# Fitting a minibinder to the sulfur carrier protein ThiS

The surface covered on ThiS, a bacterial sulfur carrier protein, combines a hydrophobic patch of beta strands, a rim of charged side chains and a glycine-rich C-terminal tail. An 86-residue minibinder lays its own sheet across this patch and pairs its fifth strand with the tail.

Target sequence: MKVVINGKSKEIPQDISVKALLEEMGLGRDGVAVAVNRKVVPKSKHLTTGIPDGATIEVIRAVGGG

Starting binder: SSEFLSLMIRLAKKLGAVLTLYEEDEVYEVEEVDEEEPSGADIFYLKVEGYNFLYDKSKEKYYAGSSDSDPTYEEAIRIMRRLINQ

Backbone model:
Amino acid sequence: MKVVINGKSKEIPQDISVKALLEEMGLGRDGVAVAVNRKVVPKSKHLTTGIPDGATIEVIRAVGGG
Amino acid sequence: SSEFLSLMIRLAKKLGAVLTLYEEDEVYEVEEVDEEEPSGADIFYLKVEGYNFLYDKSKEKYYAGSSDSDPTYEEAIRIMRRLINQ
Repeated sequence: MKVVINGKSKEIPQDISVKALLEEMGLGRDGVAVAVNRKVVPKSKHLTTGIPDGATIEVIRAVGGG
Repeated sequence: SSEFLSLMIRLAKKLGAVLTLYEEDEVYEVEEVDEEEPSGADIFYLKVEGYNFLYDKSKEKYYAGSSDSDPTYEEAIRIMRRLINQ
């Protein structure tokens, strides 16, 4: 299915979770925040949140804090 | 730390952008920010001018990015200040 990740069009597997997407991007570590269609997906929901077809995804890296 | 969130709130007010708030996975959209931090909100999200800014209050973590860049904390602060003063 086709999505836009950080402003770039990409094809990803259907029925992929947010957690699985981050792993495919090599971002399985802590230190990112994710928004899907302008809605933040809390880390506790990464495994259970699916990505709809045509979604706009923002993957936002940590820049500070503990 | 509080400077990041303060700038997010000021930037949202300056540009009339939507500041999105989260409380225990409930989403609230604030179109006219009044500088008052809602009680119980734990995530603040703002997307303006191609930049994303996010503050996770419960973990005290700051996030920033654009389509192809990973700004440092200082760069993110500078970007927000510049956008507020334009």

All structures and binding effects here come from computation rather than measurement. Each step makes two replacements in the best design so far, and they carry forward only if predicted binding improves. Residues belong to the binder unless marked as the target's.

Step 1. T20->S + K59->E is predicted to be beneficial, and both are kept. In its loop, K59 only grazes target G66, whereas E59 rests against target K43 and forms a salt bridge. Y63 also gains a hydrogen bond to that lysine, while D25 loses its salt bridge to target K45. Position 20 has no steady contact either way, so the charge reversal is the likelier cause.

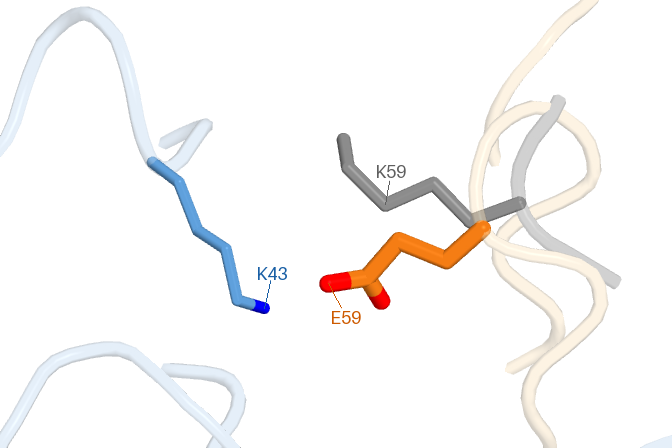
K59->E beside target K43, with the old side chain in gray, the new one in orange and the target in blue. Only one of the repeated predictions is pictured each time, with dashes for its possible hydrogen bonds; the discussion ignores those that don't recur across predictions.

Step 2. With L54->T + Y62->Q, predicted binding is reduced. On strand 4, L54 sits against target A33 and V40, but the smaller, more polar threonine hardly reaches the surface. On strand 5, Q62 keeps the backbone pairing with target V63 but gives up tyrosine's packing along the terminal glycines. Either loss could matter.

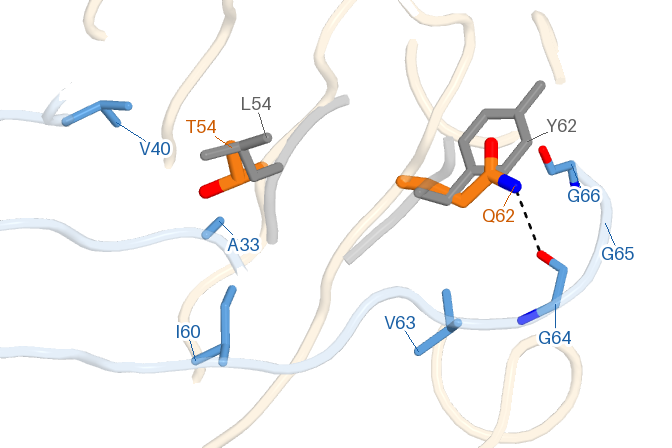
L54->T + Y62->Q with target A33, V40, I60 and V63 through G66.

Step 3. F4->W + E60->Q leaves predicted binding unchanged. Tryptophan in helix 1 makes fuller contact with target V63, to no evident benefit. Position 60 bonds to target G66 through its backbone, which glutamine does as readily as glutamate.

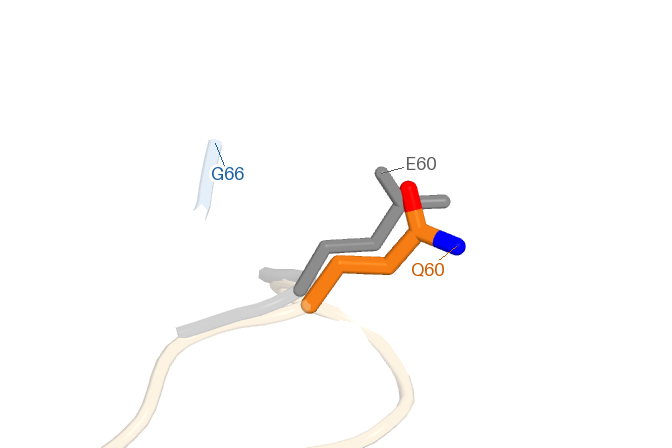
E60->Q next to target G66.

Step 4. V18->T + P38->D is predicted to be neutral. Neither loop position has a steady target contact before or after. Backbone hydrogen bonds from E60 to target G66 and from Y62 to target G64 disappear, which suggests that pairing at the tail's tip contributes little.

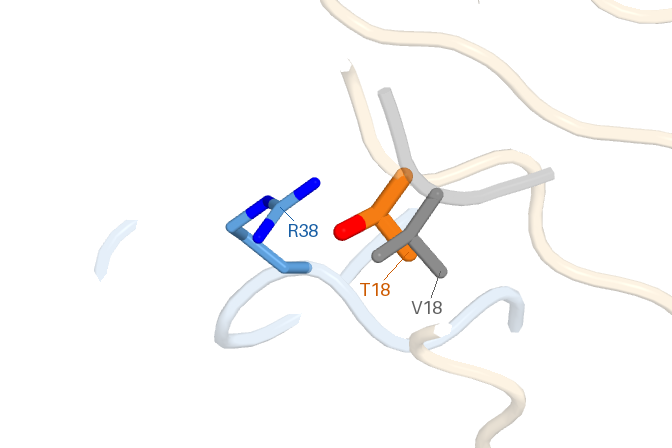
V18->T shown with target R38.

Step 5. After K61->R + Y62->F, predicted binding is about the same. R61 gains a salt bridge with target D30 but approaches the positive target K43, so attraction and repulsion may cancel. F62 loses the contacts with the tail's glycines and retains the backbone bond to target V63.

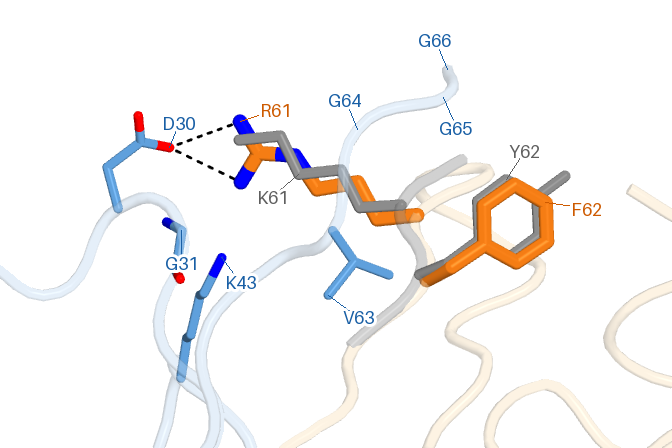
K61->R + Y62->F with target D30, G31, K43 and V63 through G66.

Step 6. D25->S + Y63->G is predicted to be strongly deleterious. The variant cannot be placed reliably on the target, so only the old contacts offer clues. D25 touches target K45, while Y63 on strand 5 nestles among target G31, V32, A33, I60, R61 and A62. Glycine removes that ring and makes the strand more flexible, probably the larger disruption.

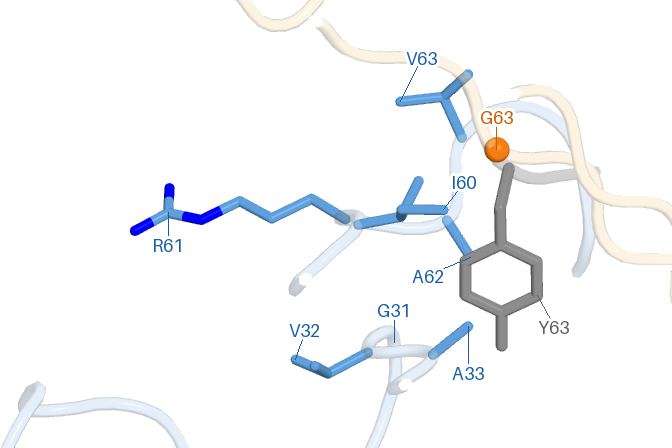
Y63->G among target G31 through A33 and I60 through V63.

Step 7. With D25->G + D42->E, predicted binding is improved, making this the best design so far. G25 forms a backbone hydrogen bond to target K45, perhaps because glycine lets the loop turn more freely. Nearby packing shifts: Y22 and I43 gain target P42, and V27 meets target V40 as Y22 and Y45 leave it. Position 42 makes no steady contact, though an indirect contribution is possible.

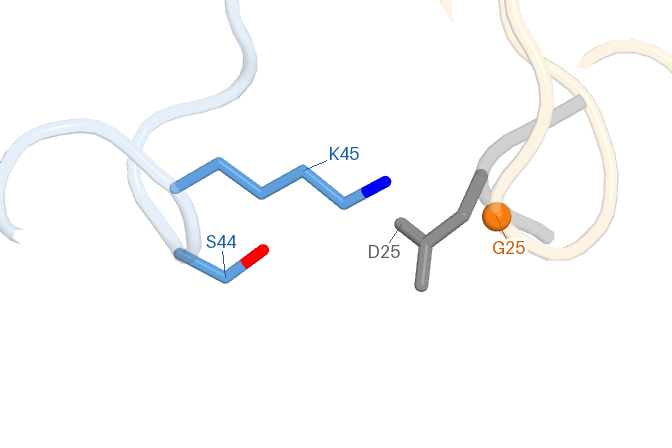
D25->G beside target S44 and K45.

Step 8. E59->Y + Y63->W sharply reduces predicted binding. Tryptophan touches the same five residues of the patch as tyrosine, but the hydrogen bond to target K43 is gone. Y59 loses the salt bridge to the same lysine and finds no other partner. Removing both polar links is a plausible cause, although the larger ring may also fit less well.

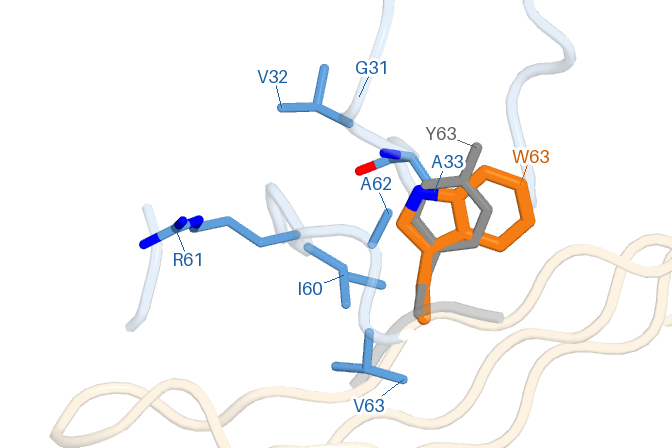
Y63->W with target G31 through A33 and I60 through V63.

Step 9. The pair I43->V + A64->L is predicted to be deleterious. One carbon shorter, V43 on strand 3 still reaches target V40 but loses target P42. L64 preserves the backbone bond to target R61 without adding a contact. Lost packing or extra bulk beside the tail could be responsible.

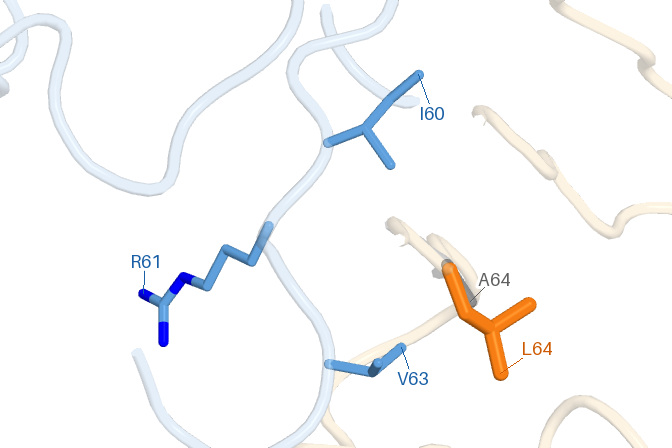
A64->L near target I60, R61 and V63.

Step 10. For S20->N + E74->D, the predicted effect is neutral. N20 on strand 1 adds a hydrogen bond to the backbone of target V40, while V27 loses contact with that residue, possibly an even trade. Position 74 in helix 2 stays out of the interface.

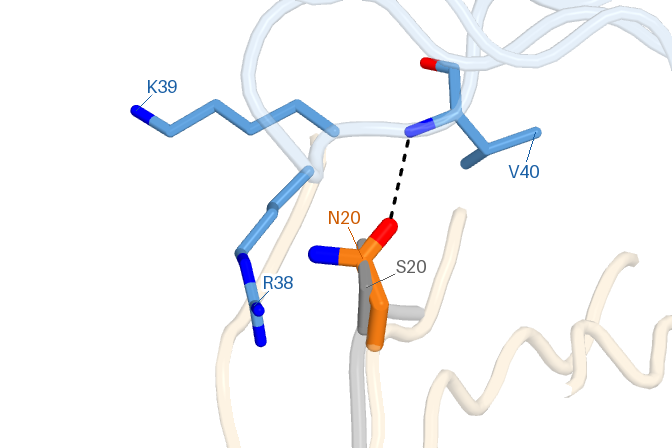
S20->N alongside target R38, K39 and V40.

Step 11. Y28->I + Y62->N improves predicted binding, and both replacements carry forward. N62 keeps the backbone pairing with target V63 and adds a hydrogen bond to the backbone of target G64. A short amide may suit a glycine stretch, which offers mostly backbone to bind. Still, Q62 makes a similar bond in the less favorable pair of step 2, and I28, though it has no steady target contact, could help indirectly.

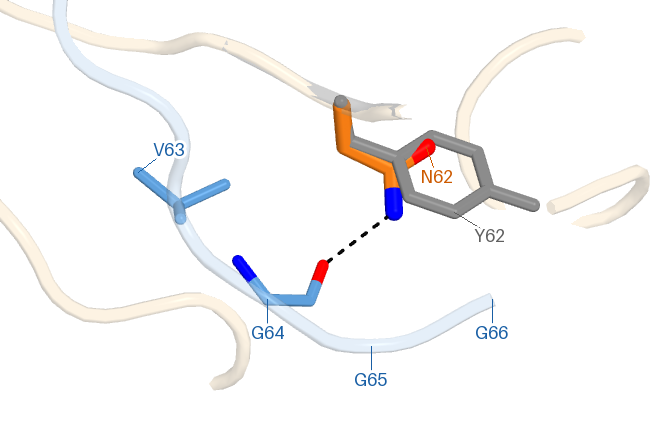
Y62->N beside the target tail, V63 through G66.

Step 12. With I43->M + E59->G, predicted binding is greatly reduced. Like valine earlier, methionine holds target V40 but loses target P42. G59 cannot form the salt bridge to target K43, and Y63's hydrogen bond to it also disappears. The parallel with step 8 points to this lysine as an important partner.

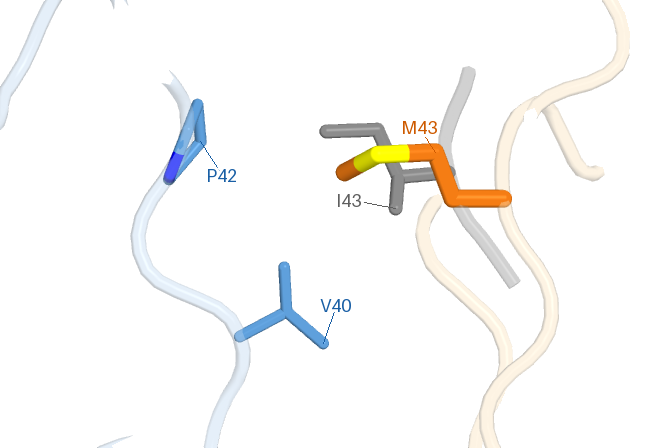
I43->M with target V40 and P42.

Step 13. Y63->R + A64->G is predicted to be highly deleterious. No dependable bound arrangement emerges. Arginine puts a flexible, charged chain where a ring had covered hydrophobic surface and bonded to the positive target K43. Glycine removes the methyl group that lay against target V63. Both could unsettle strand 5.

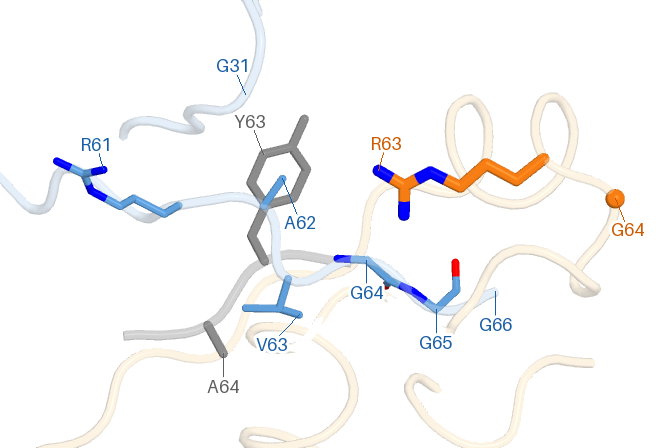
Y63->R + A64->G laid onto the earlier design's pose, with target G31 and R61 through G66.

Step 14. N62->V + Y73->T brings a large drop in predicted binding. Valine keeps the backbone pairing and touches target V63, but loses the hydrogen bond to target G64. From helix 2, Y73 covers target V63, G64 and G65, whereas threonine only brushes the tail. The grip on the tail probably suffers at both positions.

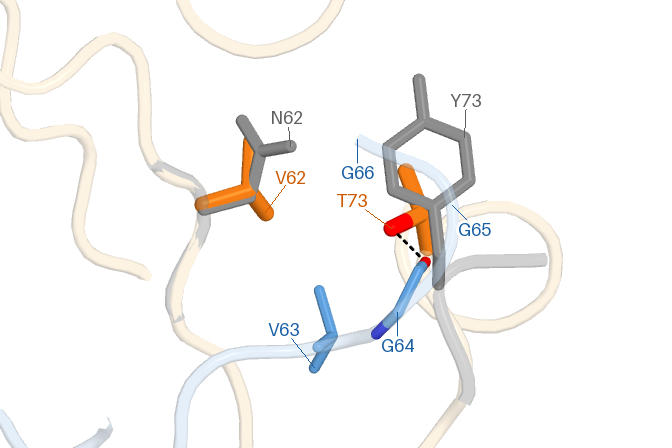
N62->V + Y73->T around target V63 through G66.

Step 15. Y22->L + Y45->L is predicted to be deleterious. L22 on strand 1 retains target P42 and adds target V40. On strand 3, however, L45 scarcely reaches target A35, R38 and I60, all of which the tyrosine spans. That lost coverage seems the better explanation.

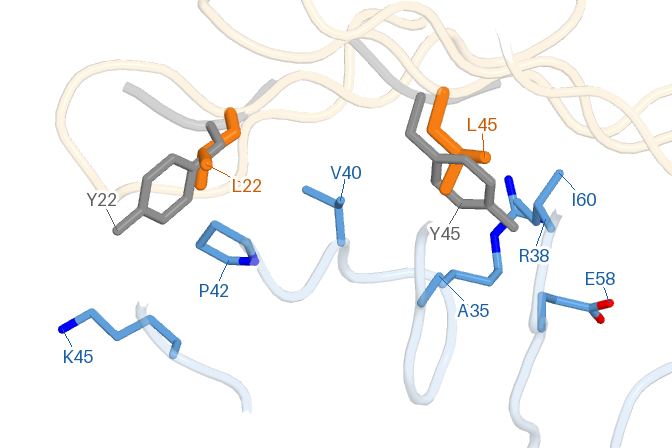
Y22->L + Y45->L with target residues including A35, R38, V40, P42 and I60.

Step 16. Following G25->Y + N52->K, predicted binding is much reduced. On strand 4, K52 trades asparagine's hydrogen bond to target E58 for a salt bridge and also bonds to target N6, which looks favorable in isolation. But Y25 has no steady contact, Y22 and I43 lose target P42, and V27 loses target K39. A bulky residue in the loop may displace this edge of the interface.

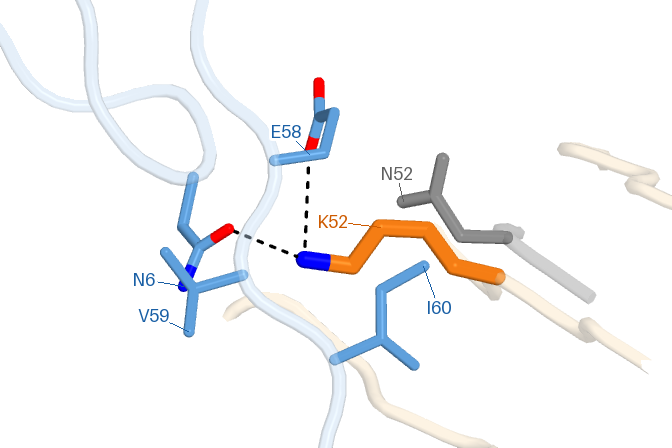
N52->K near target N6, E58, V59 and I60.

Step 17. Y22->V + Y63->F reduces predicted binding. Phenylalanine preserves the ring's packing but lacks the hydroxyl that bonds to target K43. Meanwhile, V22 touches target V40 instead of target P42, and I43 loses that proline too. The hydroxyl may well matter, but this pair does not isolate it.

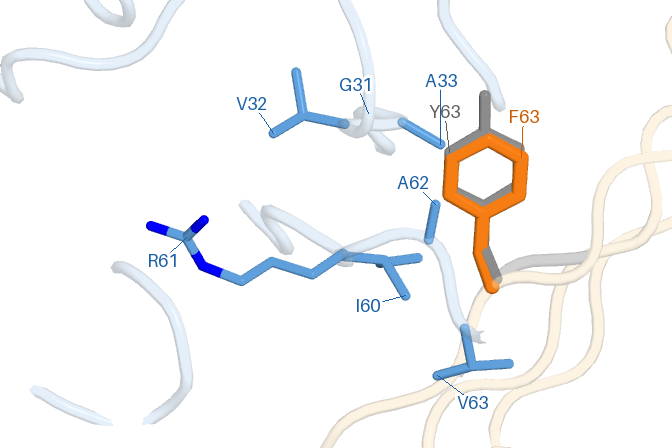
Y63->F amid target G31 through A33 and I60 through V63.

Step 18. N52->M + Y73->Q is predicted to be deleterious. Methionine still lies against target E58 and I60 but gives up the hydrogen bond to the glutamate. Q73 reaches target V63 and G64, though no longer G65. A new hydrogen bond from Y45 to target E58 apparently fails to compensate.

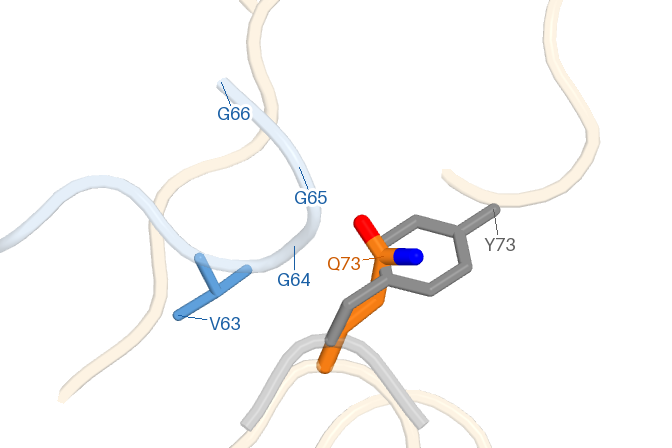
Y73->Q beside target V63 through G66.

The best design overall comes from step 11 and carries T20->S + D25->G + Y28->I + D42->E + K59->E + Y62->N. Its predicted binding is greatly improved over the start, and its interface is modelled with confidence.

Final binder: SSEFLSLMIRLAKKLGAVLSLYEEGEVIEVEEVDEEEPSGAEIFYLKVEGYNFLYDKSEEKNYAGSSDSDPTYEEAIRIMRRLINQ

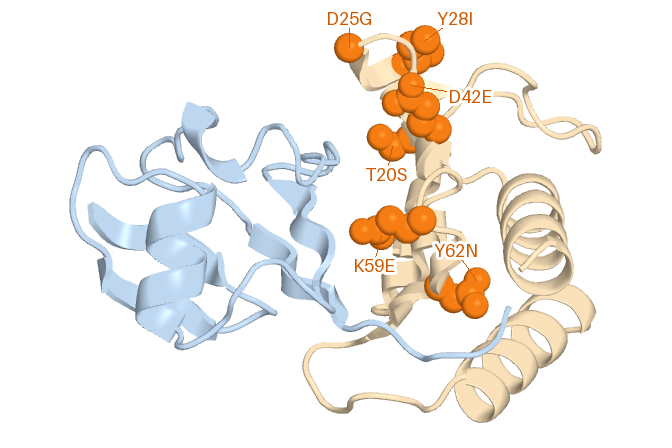
The whole final complex, with the target in pale blue, the binder in pale orange and side chains that differ from the start as orange spheres.

What does ThiS want from a binder? Because replacements come in pairs, the preferences at single positions are inferences. The predictions favor a strand whose backbone at positions 62 and 64 pairs with target V63 and R61. Between them belongs a tyrosine, Y63, with its ring on the patch around target V32, A33 and I60, and its hydroxyl joining an acidic side chain at 59 to hold target K43. Along the tail, they favor a short amide at 62, a small alanine at 64 and a broad aromatic ring at 73.

Across the sheet, the predictions favor tyrosine at 45 and leucine at 54 for hydrophobic coverage, asparagine at 52 to bond with target E58, and Y22 and I43 against target P42, with glycine in the loop at 25. They argue against removing the ring at 63, leaving target K43 without its partners, shrinking the side chains that cover the patch and tail, or accepting a new polar contact at the cost of packing elsewhere.